# Side-chain requirements of a minibinder against a LuxR-type helix-turn-helix protein

An arginine stood out at the binding site of the HTH luxR-type domain-containing protein from a Bacillota bacterium, offering both a positive charge and a long side chain to pack against. Around it lay polar loop residues and a more hydrophobic helical surface. All structures and binding effects described here were predicted by computation, and none was measured in a laboratory.

Target sequence: MAQLPSPHRPNLLDQLSPREREILPLVAQGKDNREIGSILFISEKTAKNYVTSIRKKLGLKNRTQIALFALKEGIINLDDTID

Starting minibinder, 94 residues: SPAERRRRRRKAYLARRLGAAEQFLAEHEDNASDEVQAKSIKLLLRALRLLRRARTDRGLDRAEAAIDELFAYIRKNFPEQISDLDYLDEIAAQ

In silico complex, binder last:
């Protein structure tokens, strides 16, 4: 759907570190800090710090706004097979 | 057909209800625990996915159940803001 990033638009994702870019889709999918820590082999506290950093760099207020941003940007998608 | 028009109206109504929950979470989630925020997003995304894909009465029933589960979860975990949620949900019903 939104597969064409705009090459001339300032890209907020460029402000994220490689680790933050790895964590962003996990947050957007509703993983909590303990789950993120388990997936990436970091502590829950370290995951919390990354989530805070992502939120601040993107200028977003909470995890729901991150999820909505990620849907809009195509970082996560809703596609699956549903009857 | 009449059945297709009825389903389209129901889908639009359910989309408004889900939008109310979405707006509530985007505005009020800040002080909830990490676990509550995370599960709220999972429930929201599931409801969005089911509603987007719903094309039959059965599909709409499943989407509605997911929306009801999300609302129940919000009411349980944001008790001080229930009036704000009820207001948004009431508007969605109009």
């Amino acid at each position: 759907m939104a597969q064409l990033p705009s090459p001339h638009r300032p890209n907020l994702l460029d402000q994220l570190s490689p680790r933050e870019r790895e964590i962003l889709p996990l947050v957007a999918q509703g993983k909590d800090n303990r789950e993120i820590g388990s997936i990436l082999f970091i502590s829950e506290k370290t995951a919390k710090n990354y989530v805070t950093s992502i939120r601040k760099k993107l200028g977003l207020k909470n995890r729901t706004q991150i999820a909505l941003f990620a849907l809009k940007e195509g970082i996560i998608n809703l596609d699956d097979t549903i009857d | 057909s009449p059945a297709e028009r009825r389903r389209r109206r129901r889908k639009a109504y359910l989309a408004r209800r889900l939008g109310a929950a979405e707006q509530f979470l985007a505005e009020h989630e800040d002080n909830a625990s990490d676990e509550v925020q995370a599960k709220s997003i999972k429930l929201l995304l599931r409801a969005l996915r089911l509603l987007r894909r719903a094309r039959t009465d059965r599909g709409l029933d499943r989407a509605e159940a997911a929306i009801d589960e999300l609302f129940a979860y919000i009411r349980k975990n944001f008790p001080e803001q229930i009036s704000d949620l009820d207001y948004l949900d009431e508007i969605a019903a109009q």

The binder's first helix and the following loop met the target from Lys61 to Leu68, while its second helix ran from target Asp32, past Arg63 and Gly30, to Leu78. Each design introduced one or two swaps into the best binder so far, called the baseline.

## The first helix and the start of the second

The first design put histidine in place of Asp34, a second-helix residue that hydrogen-bonded to target Asn33 and formed a salt bridge with Arg63. The predicted effect was strongly unfavorable for binding. Histidine kept a bond to Asn33 and reached target Lys48, but lost the salt bridge and the bond to the Asn33 backbone. These interactions probably outweighed the aspartate's closeness to acidic target residues.

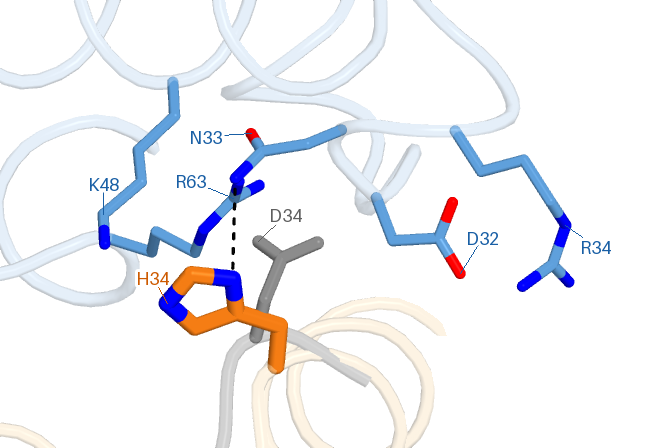
Histidine (orange) in place of Asp34 (gray), with target residues including Asn33, Lys48 and Arg63 in blue. Throughout, dashed lines are the polar contacts of just the one model drawn; only those that persist from model to model count as bonds in the text.

Aspartate in place of Glu22, which lay against target Leu68, was paired with arginine in place of Lys42, which touched target Gly30 and formed a salt bridge with target Glu35. The computed verdict was a large impairment. Asp22 hardly reached the target, and Arg42 bonded to the Gly30 backbone but lacked the salt bridge. Either loss could have been responsible.

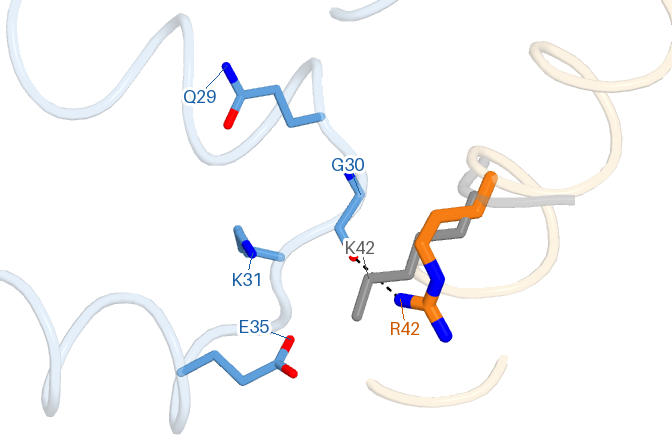
Arginine in place of Lys42, beside target Gly30 and Glu35.

When methionine alone was introduced in place of Glu22, the first-helix neighbor of target Leu68, predicted binding improved, and this design became the baseline. Met22 only grazed target Thr64 and Leu68, while binder Gln37 gained a hydrogen bond to the target's Arg63 backbone. The methionine's own contacts did not explain the gain.

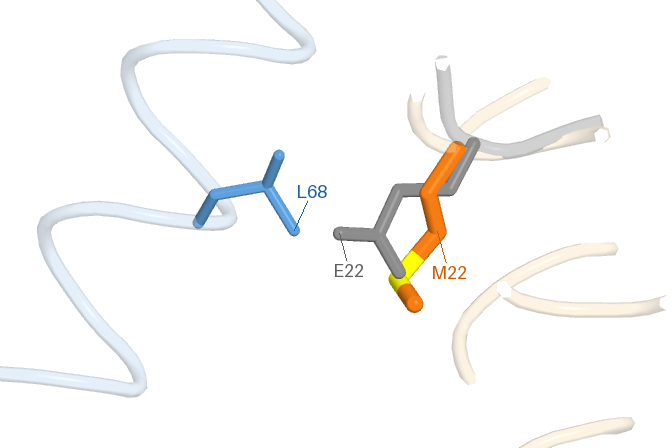
Methionine in place of Glu22, near target Leu68.

Glycine in place of Ala38 removed a second-helix methyl group that rested on target Gly30 and Asp32. The modelled effect on binding was neutral, and the swap was not kept. Gly38 scarcely met Gly30, and binder Asp34 lost its salt bridge, suggesting that neither the methyl group nor that bridge alone was essential.

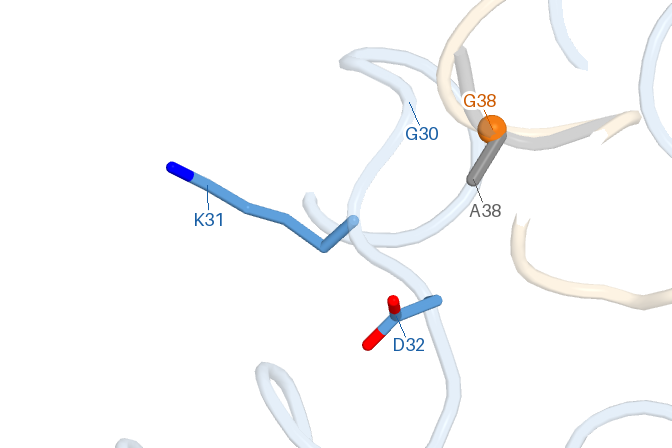
Glycine in place of Ala38, with target Gly30, Lys31 and Asp32.

Phenylalanine in place of Leu25, which leaned on target Thr64, came with valine in place of Ala26, whose backbone bonded to target Asn62 and Gln65. The predicted verdict was impairment. Phe25 still touched Thr64, but Val26 engaged target Lys61 instead, and binder Asp30 lost its hold on Lys61 and Asn62. Added bulk may have disturbed the junction of helix and loop.

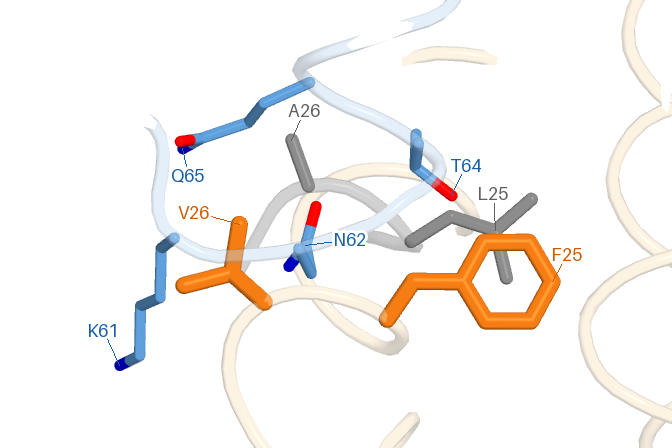
Phenylalanine in place of Leu25 and valine in place of Ala26, with target Lys61, Asn62, Thr64 and Gln65.

With tyrosine in place of Ala38, over target Gly30 and Asp32, computed binding was greatly weakened. The tyrosine packed against Asp32 and target Arg63 and hydrogen-bonded to the latter, while binder Gln37 lost its contacts with that arginine. The ring seemed to have made room at its neighbor's expense.

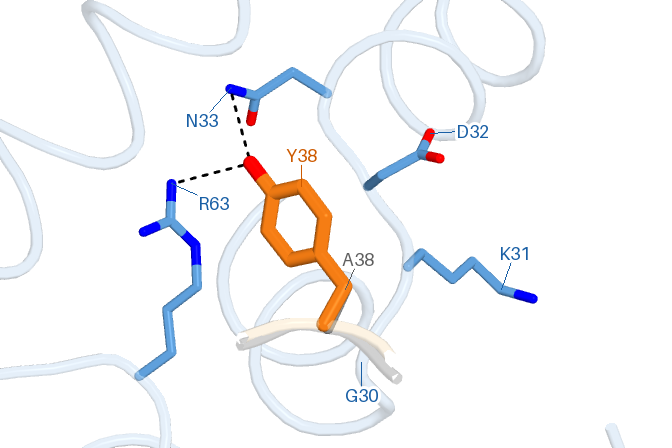
Tyrosine in place of Ala38, beside target Asp32, Asn33 and Arg63.

## Along the face of the second helix

Tyrosine in place of Leu25, against target Thr64, was combined with methionine in place of Arg49, which brushed target Leu78. The predicted effect was strongly unfavorable. Met49 settled on target Leu78 and Ile82, but Tyr25 exchanged its packing for a backbone bond to target Asn62, and binder Ala26 lost its bonds to Asn62 and Gln65. An aromatic residue at position 25 was again suspect, though never tested alone.

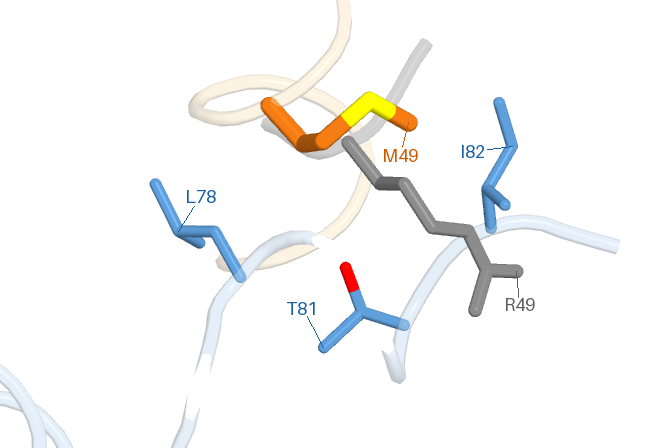
Methionine in place of Arg49, with target Leu78, Thr81 and Ile82.

The next design had tyrosine in place of Ile41, which sat among target Gly30, Arg63, Thr64 and Ala67, and threonine in place of Leu45, which covered target Gln29, Leu71 and Ile76. The modelled verdict was severe impairment. The binder shifted, with Tyr41 bonding to the target's Val27 backbone and Thr45 touching only Gln29 and Gly30. Crowding at one position and lost hydrophobic contact at the other were both plausible causes.

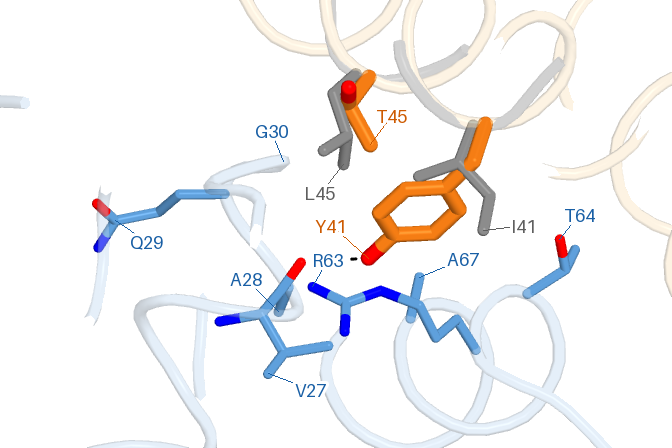
Tyrosine in place of Ile41 and threonine in place of Leu45, with the old binder laid onto the new pose, near target Val27, Gln29, Gly30 and Arg63.

Arginine in place of binder Glu35, whose charge lay near target Asp32, accompanied valine in place of Ile41, between target Gly30, Arg63, Thr64 and Ala67. When both were introduced, predicted binding improved, and they joined Met22 in the baseline. Val41 kept the same partners, Arg35 only skimmed Asp32, and binder Glu29 gained a bond to the Arg63 backbone. Relief of charge repulsion, an easier fit for valine, or both may have helped.

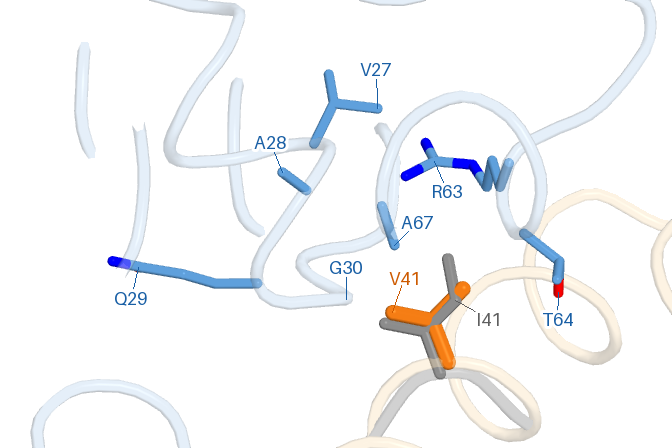
Valine in place of Ile41, among target Gly30, Arg63, Thr64 and Ala67.

Lysine in place of Arg52 altered a residue that lay on target Leu78 and formed a salt bridge with Asp79. The computed effect was neutral, and the baseline stood. Lys52 made only faint contact with either partner, implying that this peripheral bridge contributed little.

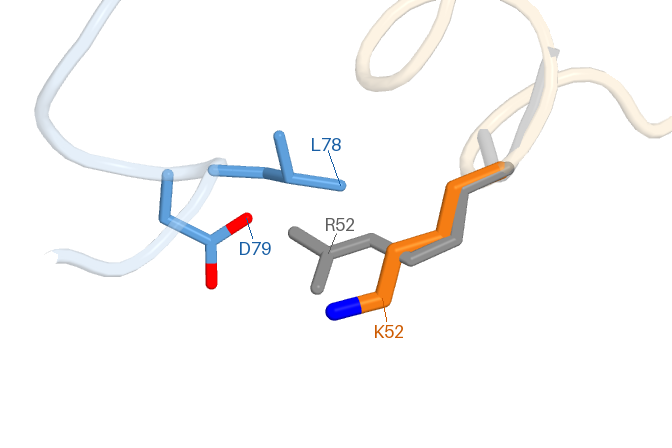
Lysine in place of Arg52, with target Leu78 and Asp79.

Glutamate in place of Ala38, now against target Asp32 and Arg63, was tried with alanine in place of Arg52, the partner of target Leu78 and Asp79. The predicted verdict was a large impairment. Glu38 bonded to target Asn33 and Arg63 but brought its charge near Asp32, while binder Asp34 lost its bond to the Asn33 backbone. Ala52 hardly reached Leu78. Crowding at position 38 would fit the tyrosine result, although the two swaps were not separated.

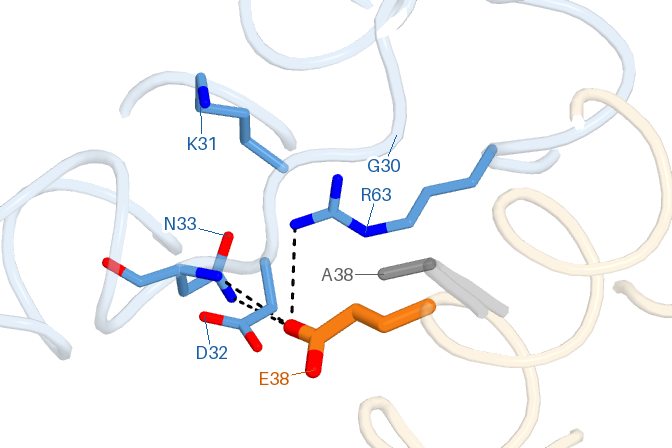
Glutamate in place of Ala38, beside target Asp32, Asn33 and Arg63.

## The connecting loop

Asparagine in place of Glu29, which bonded to target Thr64 and the backbones of Arg63 and Thr64, came with phenylalanine in place of Leu85, a fourth-helix residue without steady target contact. Predicted binding was left essentially unchanged, and neither swap was retained. Asn29 kept the side-chain bond to Thr64 but lost the backbone bonds, and Phe85 stayed clear of the target. New contacts from binder Met22, Glu27 and Asp30 may have compensated.

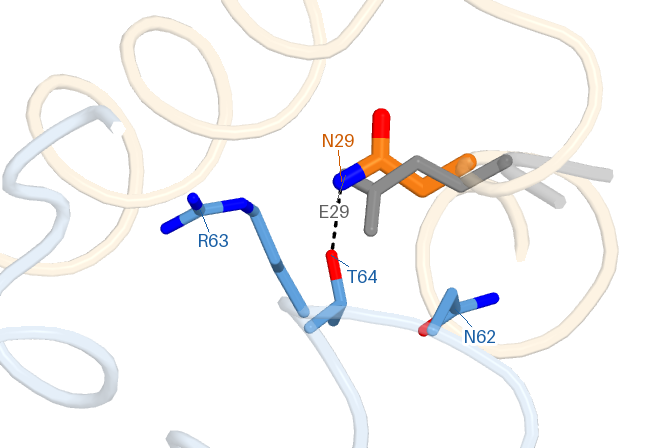
Asparagine in place of Glu29, with target Asn62, Arg63 and Thr64.

Aspartate in place of Glu29 shortened the same side chain, facing target Asn62 to Thr64, while preserving its charge. The modelled effect was neutral. Asp29 hydrogen-bonded to Asn62 and Thr64, and binder Glu27 gained a salt bridge with target Lys61. The loop apparently accommodated several polar arrangements, and glutamate remained in the baseline.

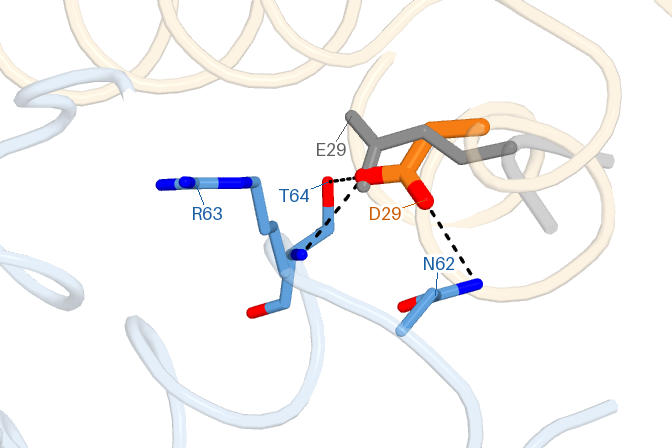
Aspartate in place of Glu29, with target Asn62, Arg63 and Thr64.

## The second helix and its flanks

For alanine in place of Arg35, which only skimmed target Asp32, the computed verdict was no change, so arginine stayed. Ala35 made no lasting target contact. Any earlier benefit at this position therefore probably came from removing glutamate rather than from adding a positive charge.

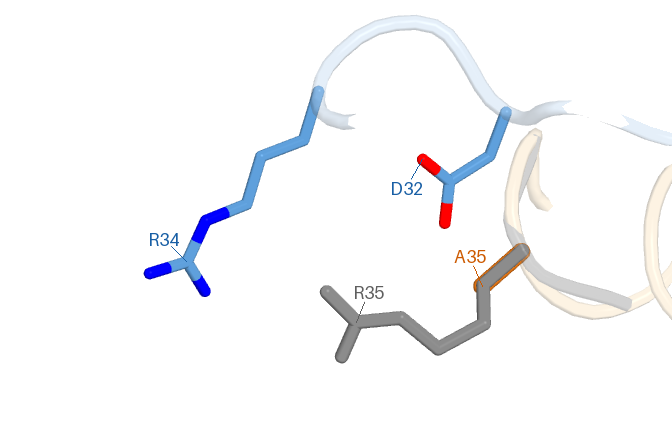
Alanine in place of Arg35, near target Asp32 and Arg34.

When glutamate was introduced in place of Arg46, which lightly touched target Ile82, predicted binding stayed about the same, and the swap was dropped. Glu46 had no stable partner on the target, so the position was probably too peripheral for charge reversal to matter.

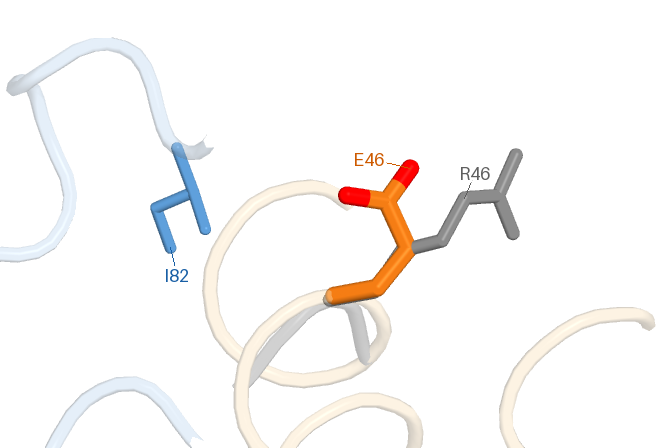
Glutamate in place of Arg46, near target Ile82.

Glycine in place of Ala38 was then tested in the newer baseline, where the alanine met target Asp32 and Arg63. The expected effect on binding was again neutral, and alanine was retained. Gly38 merely brushed target Gly30 and Arg63, supporting the inference that small size mattered more here than packing.

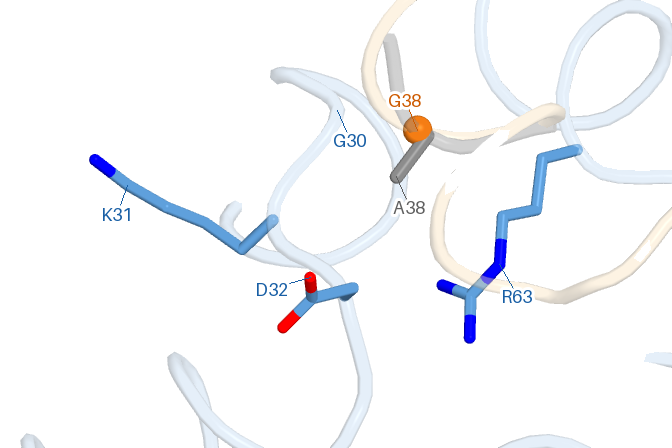
Glycine in place of Ala38, with target Gly30, Asp32 and Arg63.

## The junction of the first helix and the loop

Glutamine in place of Asp30 removed the charge from a loop residue that touched target Lys61 and hydrogen-bonded to Asn62. The predicted verdict was no change, and the baseline held. Gln30 reproduced both contacts, which apparently did not require an acid.

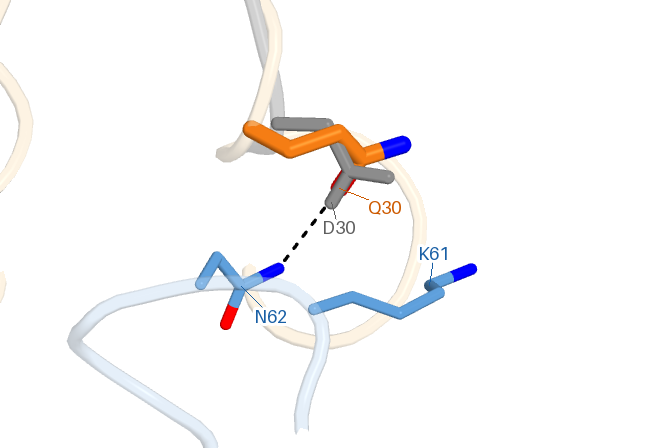
Glutamine in place of Asp30, with target Lys61 and Asn62.

With alanine in place of Leu25, which rested on target Thr64 and bonded through its backbone to Asn62, modelled binding was essentially unchanged, and leucine stayed. Ala25 preserved both interactions, although binder Glu29 lost its bonds to the target backbone. A small side chain seemed sufficient here.

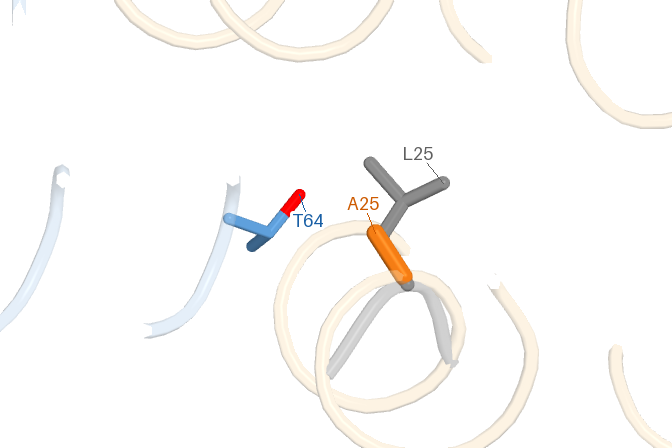
Alanine in place of Leu25, beside target Thr64.

## The interface as a whole

The best design carried methionine in place of Glu22, arginine in place of Glu35 and valine in place of Ile41. It was predicted to bind better than the starting binder, and its interface was modelled with confidence.

Final sequence: SPAERRRRRRKAYLARRLGAAMQFLAEHEDNASDRVQAKSVKLLLRALRLLRRARTDRGLDRAEAAIDELFAYIRKNFPEQISDLDYLDEIAAQ

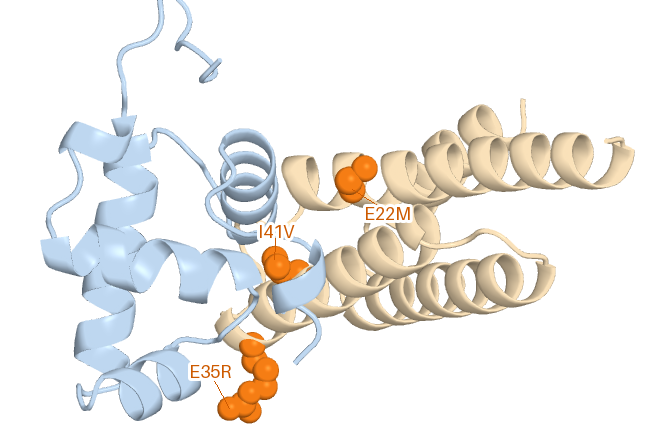
The final complex, with the target in pale blue, the binder in pale orange and the side chains that differ from the start as orange spheres.

The predictions favored a second helix with aspartate at position 34 facing target Asn33 and Arg63, alanine or glycine at 38, and a compact aliphatic residue at 41 between target Gly30 and Ala67. The best design also retained Gln37 against target Arg63, Lys42 paired with target Glu35, and Leu45 on target Leu71 and Ile76, although their individual contributions were not isolated. Methionine was preferred to glutamate at binder position 22, and a non-acidic residue probably suited position 35. Loop positions 29 and 30 accepted other polar side chains, while the conservative swap at 52 and the charge reversal at 46 mattered little.

The predictions disfavored histidine at binder position 34 and bulk at 38, and, on the weaker evidence of paired swaps, aromatic rings at 25 and 41. Overall, they favored modest side chains that left the hydrogen bonds around target Asn33, Asn62 and Arg63 largely in place.